A minibinder against a 3-hydroxyacyl-[acyl-carrier-protein] dehydratase

The target, a dehydratase from Bacteroidota: MLIPHFYSVKEFNFTDNQLKSIIELNPEHDVFKGHFPNNPVTPGVCMLQILKELTEQATNTNLFIKECSNVKFMALINPEVNPILEITIDINPLEENFKIKASASFNETVALKVNALLTQQL

The starting 66-residue binder: DERLREFEKENKPYYELALELIKRMTGKKELSEEERRAVLELIFSAYLLQEQGGKKAAEVSFSFAQ

Computed backbone of the complex, before any changes:
Amino acid sequence: MLIPHFYSVKEFNFTDNQLKSIIELNPEHDVFKGHFPNNPVTPGVCMLQILKELTEQATNTNLFIKECSNVKFMALINPEVNPILEITIDINPLEENFKIKASASFNETVALKVNALLTQQL
Amino acid sequence: DERLREFEKENKPYYELALELIKRMTGKKELSEEERRAVLELIFSAYLLQEQGGKKAAEVSFSFAQ
């Protein structure tokens, strides 16, 4: 875990090349003090890190982001209000890489969508 | 641009954190000026969404040469 104590995994179900997971963000994490004072918003780069780490766990591999072709922010994720996120990642092997299509939601609100290409090789 | 430059100045520690996270996520030791700008635009898009009260989606694309 690159950012210690940033989140915890509550549910993890990987079947048919689709991960469905529930995570809980730590609203007390120091990252939120700087982003932004008195208005905590989960940084998009931190969400990318979470999606990568969940994909690594699902595939049992170490991965690096080769390309992030579409990162769409549709709602802010306030960890004090909505710390529980539902994560869906479609993980498709592509030669030596993994092509992912991911979303993060709280309640019925989709907050983030990401398309990325992850590689085992640098 | 003036807003992006002001954002960078006022949020330099956050920008440096984002750059470090991206370097580690991509396995790159250094980022090009274009890649660094893409990271800045990524973190700025979330700030703009916050400023608008979450009313308009923001979208960013980027790639890293390997």

The site combines a target helix bearing V45 and L48, an exposed strand edge from I65 to F73, and loops carrying H35, F36, P43 and L76. The binder lays two helices across this surface and pairs its own strand with that edge. All structures and binding effects here are model predictions, not measurements. Each variant is compared with the parent sequence, the best design so far.

The T26L/F64L variant shows reduced predicted binding. L26, on the first helix, still lies against target I65, but L64, on the binder's strand, loses the backbone hydrogen bond to target K66. Frayed strand pairing may contribute.

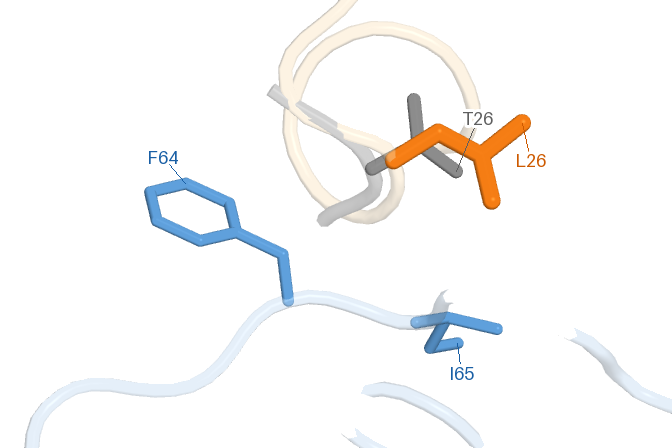
T26L beside target F64 and I65, with the old side chain gray, the new one orange and target residues blue. In every panel, a dashed line is a polar contact in that particular model; the discussion ignores those that don't recur across predictions.

With V60T in place, the binder is predicted to match the parent sequence. This strand position keeps its backbone hydrogen bond to target V71, and threonine's branched shape resembles valine's.

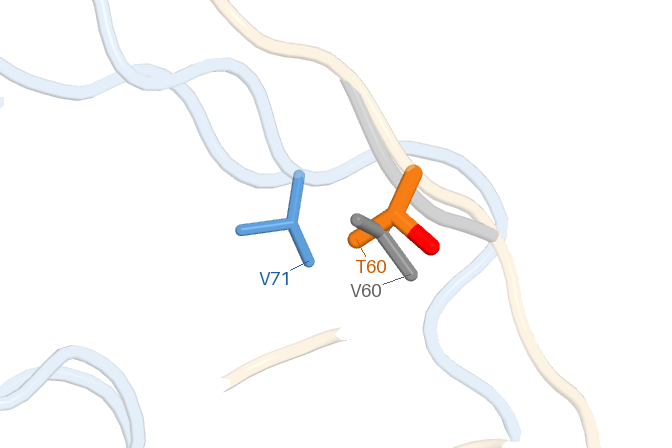
V60T beside target V71.

For Q50R versus the parent sequence, the prediction is roughly a tie. On the second helix, arginine rests against target F36 and L76 as glutamine does, so the charge seems to add little.

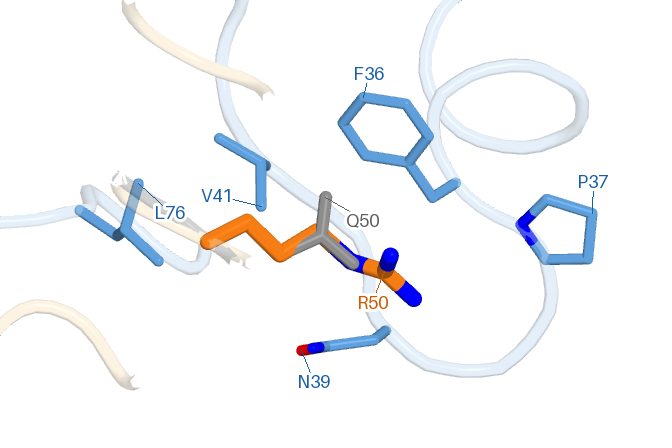
Q50R with target F36, N39 and L76.

The T26W/F62V variant is predicted to bind far worse. The model cannot place it reliably. Tryptophan may crowd target I65, while valine shortens the strand side chain that meets target C68.

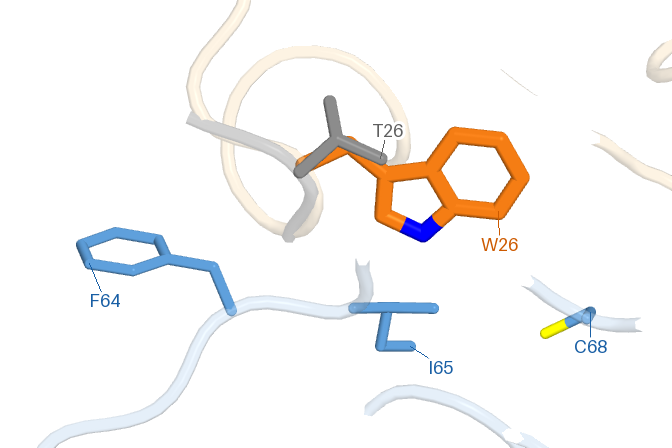
T26W near target F64, I65 and C68.

For Y14S/A18R/E59K, the predicted outlook is negative. On the first helix, serine gives up tyrosine's hydrogen bond to target H35 and its cover of P43, and R18 brings charge against the nonpolar P43 and V45. On the strand, K59 only grazes target N70. Any of these could contribute.

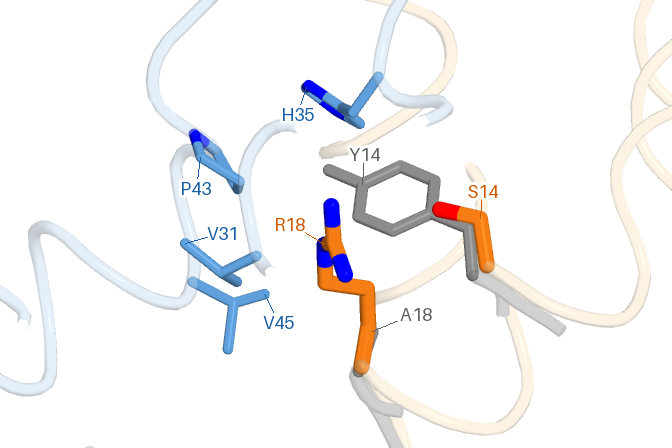
A18R and Y14S with target V31, H35, P43 and V45.

The Y14F/T26V variant shows improved predicted binding. F14 keeps its ring against target H35 and P43 without the hydrogen bond, and V26 still meets target I65. Each trades away a hydroxyl, which plausibly suits these largely nonpolar contacts. Binder F7 also reaches target F36, and binder Q50 hydrogen-bonds to N39. This becomes the parent sequence.

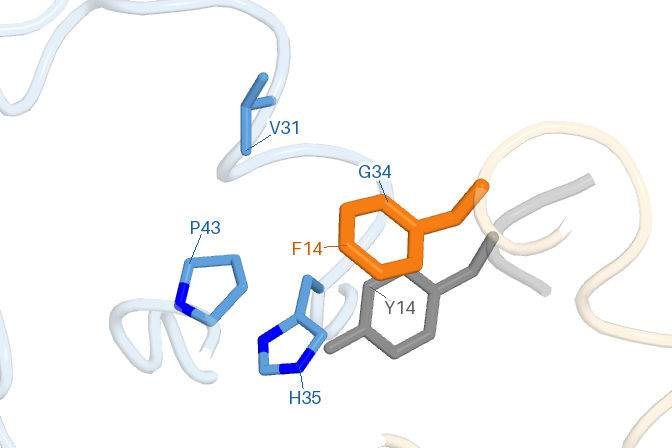
Y14F with target H35 and P43.

With L17R and A57P in place, predicted binding stays about level. Position 17, on the first helix, only skims target V31 either way, and the loop proline keeps alanine's contact with target M74.

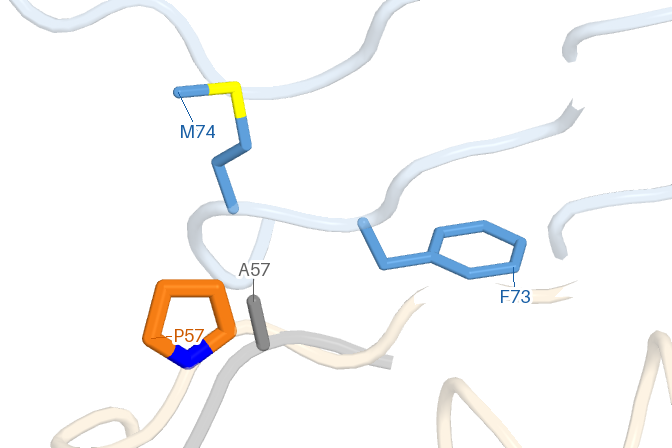
A57P beside target F73 and M74.

For I43P/Y47Q/Q50M versus the parent sequence, the prediction strongly favors the parent. No dependable complex emerges. All three original residues touch target F36 from the second helix, which proline probably disrupts, and methionine cannot replace Q50's hydrogen bond to target N39.

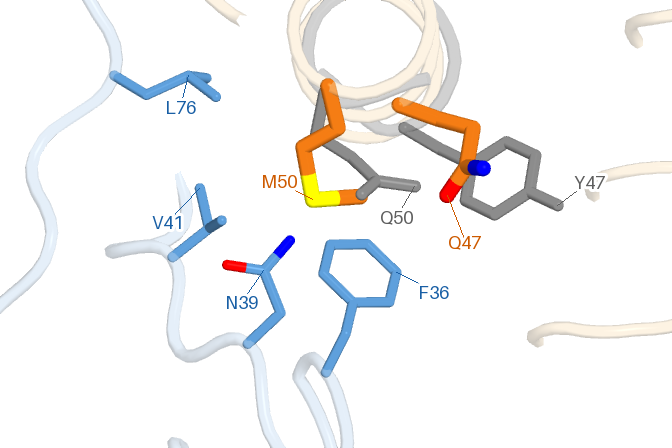
Q50M and Y47Q with target F36, N39, V41 and L76.

The A46L/G54E/F64M variant is predicted to bind better. Where alanine on the second helix reaches only target F36, leucine also meets H35, P43 and F73, apparently filling a hydrophobic hollow. Loop residue E54 makes no lasting contact here, and M64 loses the backbone bond to target K66. Leucine is the likeliest contributor, though it is not tested alone. All three substitutions carry forward.

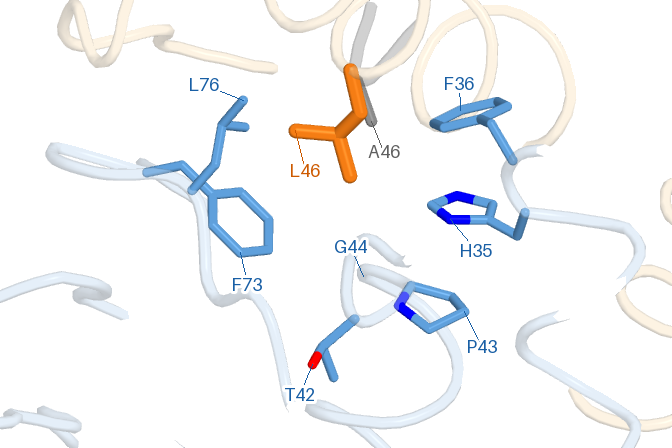
A46L among target H35, F36, P43 and F73.

For G27V/V39W/S63W, the predicted outlook is strongly negative. The binding mode becomes uncertain. The original residues, in a loop, the second helix and the strand, only brush the target, so the added bulk may cause clashes or disturb the binder's fold.

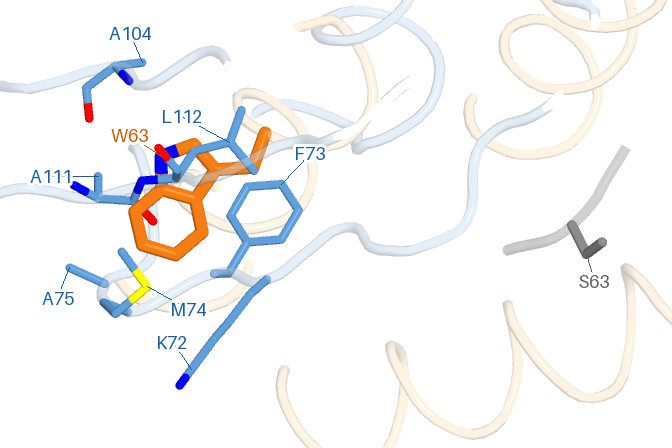
S63W laid onto the earlier design's pose, with target K72, F73 and M74.

The I43M/S61A variant shows sharply reduced predicted binding. It has no reliable placement. In the parent sequence I43 leans on target F36 and strand residue S61 lightly touches target S69, contacts that do little to explain so large a loss.

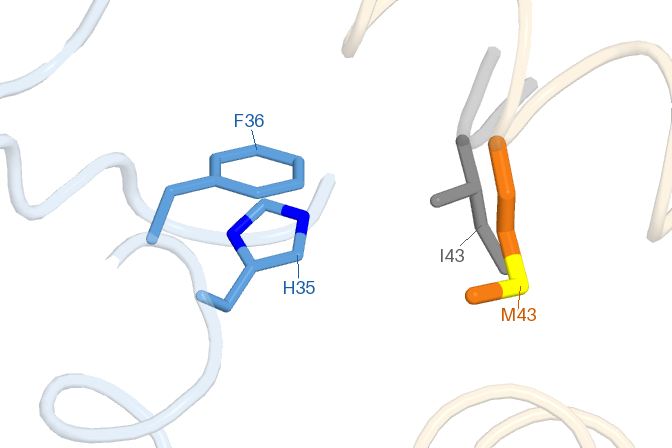
I43M near target H35 and F36.

With G27D in place, the binder is expected to fall far below the parent sequence. The model again finds no convincing arrangement. G27 follows the first helix and only grazes target F64 and L122. Since valine here also accompanies a large loss, the turn may need glycine's backbone freedom or small size.

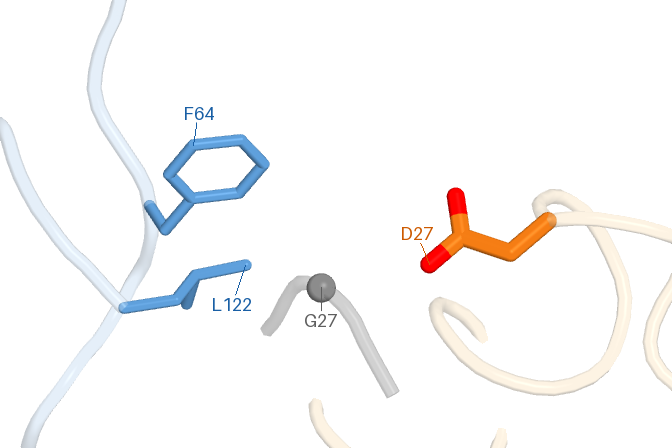
G27D laid onto the earlier design's pose, near target F64 and L122.

For R24G/I43R versus the parent sequence, the parent has a large predicted advantage. Glycine removes the contact with target L2 and may loosen the first helix. R43 reaches target H35 and F36 but puts charge against their rings, and binder Q50 leaves F36.

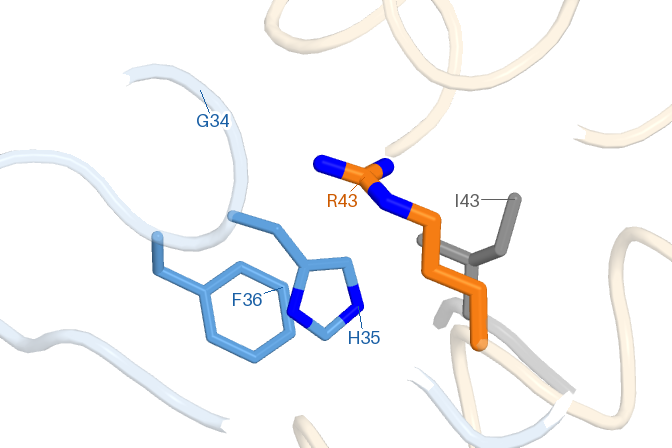
I43R with target G34, H35 and F36.

The L42F/I43E/E54D variant is predicted to bind worse. On the second helix, F42 adds target V71 and F73, while E43 leaves F36 and hydrogen-bonds to target H35 and the backbone of G44 and V45. D54 stays free. Binder L46 loses target H35 and F36, and M25 loses V45, so the new bonds may not repay that loss and the cost of burying a carboxylate.

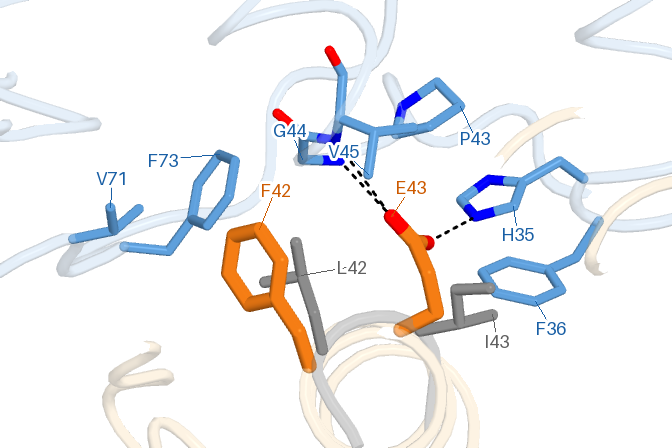
L42F and I43E with target H35, F36, G44, V45, V71 and F73.

For F14Y/L21I/S63K, the predicted outlook is strongly negative. Y14 restores the hydrogen bond to target H35, I21 on the first helix adds V45 to its L2 and I3 contacts, and K63 forms a salt bridge with target E67. However, binder M25, L42 and I43 lose target V45, G44 and F36 respectively, suggesting that the helices sit less well.

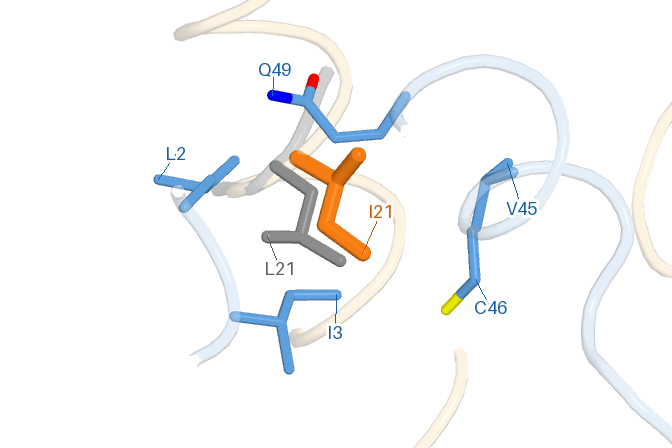
L21I with target L2, I3 and V45.

The F14Y/I43V variant shows much weaker predicted binding. Tyrosine now hydrogen-bonds to the backbone of target G34 and H35 and leaves P43. The shorter V43 loses target F36, and binder L46 loses both H35 and F36. Again, new polar bonds seem poor compensation for lost packing.

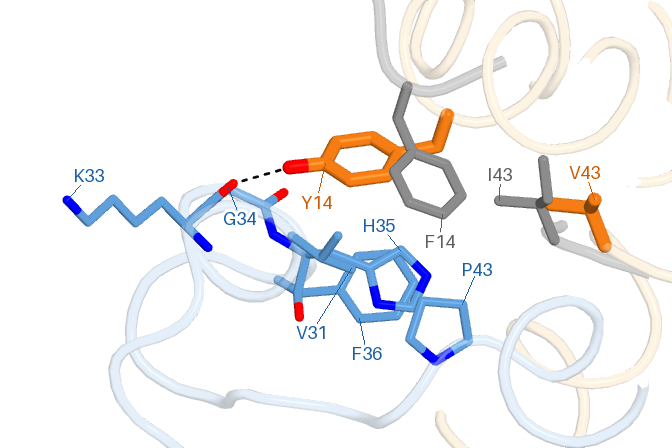
F14Y and I43V with target G34, H35, F36 and P43.

With A58V in place, the binder is predicted to outbind the parent sequence. The backbone hydrogen bond to target F73 persists, and valine's preference for strands may steady it. The second helix also resettles: binder S45 and L49 gain target F73, and L42 trades G44 for V45, while I43 leaves F36 and L46 leaves H35. This is the new parent sequence.

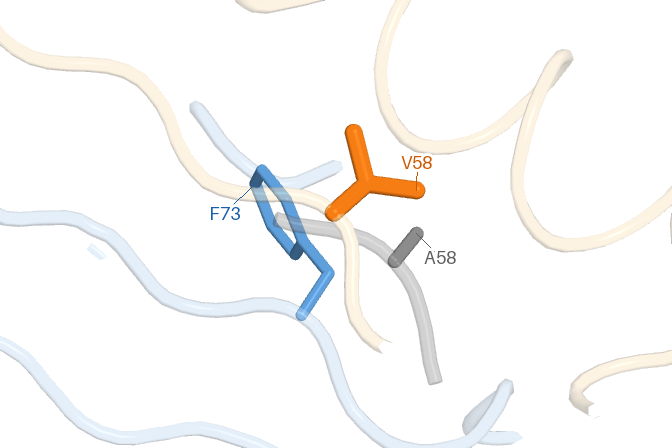
A58V beside target F73.

For I22L versus the parent sequence, the prediction favors the parent. Isoleucine on the first helix touches target V45, but leucine does not, and binder L42 loses V45 too. With size unchanged, the position of the branch seems to matter.

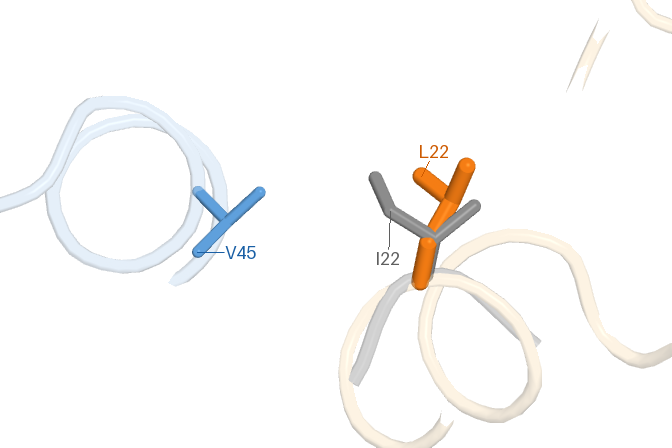
I22L beside target V45.

The A18M/M25A/E59S variant is predicted to bind worse. M18 adds target C46, but A25, late in the first helix, gives up methionine's side-chain contacts with target V45, L48, Q49 and I65, keeping K52 and the backbone bond to I65. S59 loses the hydrogen bond to target N70. The space methionine vacates is a plausible cause.

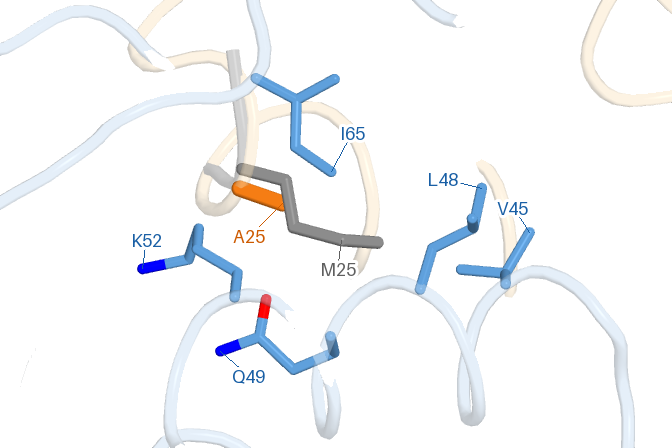
M25A with target V45, L48, Q49, K52 and I65.

The best design carries Y14F, T26V, A46L, G54E, A58V and F64M, and is predicted to bind far better than the start. In its confidently modelled interface, binder E54 touches target A75 and hydrogen-bonds to the L76 backbone, and M64 makes the backbone bond to target K66.

The final sequence: DERLREFEKENKPFYELALELIKRMVGKKELSEEERRAVLELIFSLYLLQEQGEKKAVEVSFSMAQ

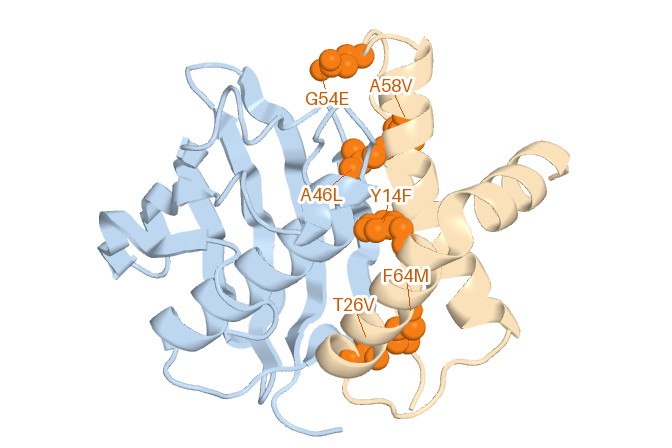
The final complex, target pale blue and binder pale orange, with side chains that differ from the start as orange spheres.

Against this target, the predictions favor well-fitted hydrophobic side chains beside a paired strand. On the binder's first helix, that means phenylalanine at 14 against target H35 and P43, isoleucine at 22 against V45, methionine at 25 reaching between the target's helix and strand, and a modest valine at 26 against I65. On the second, leucines at 42, 46 and 49 surround target F73. Binder residues 58, 60, 62 and 64 pair with the target's strand edge, with valine preferred to alanine at 58. Positions 17, 50, 57 and 60 tolerate some change.

The predictions argue against replacing binder G27, adding bulk at 26, or trading nonpolar packing for extra hydrogen bonds and salt bridges. Binder I43 also seems worth keeping, since every variant that changes it fares worse, although it is never changed alone and makes no steady contact in the final complex. Only the preferences at 22, 27 and 58 rest on single substitutions; the others are inferred from combinations and modelled contacts.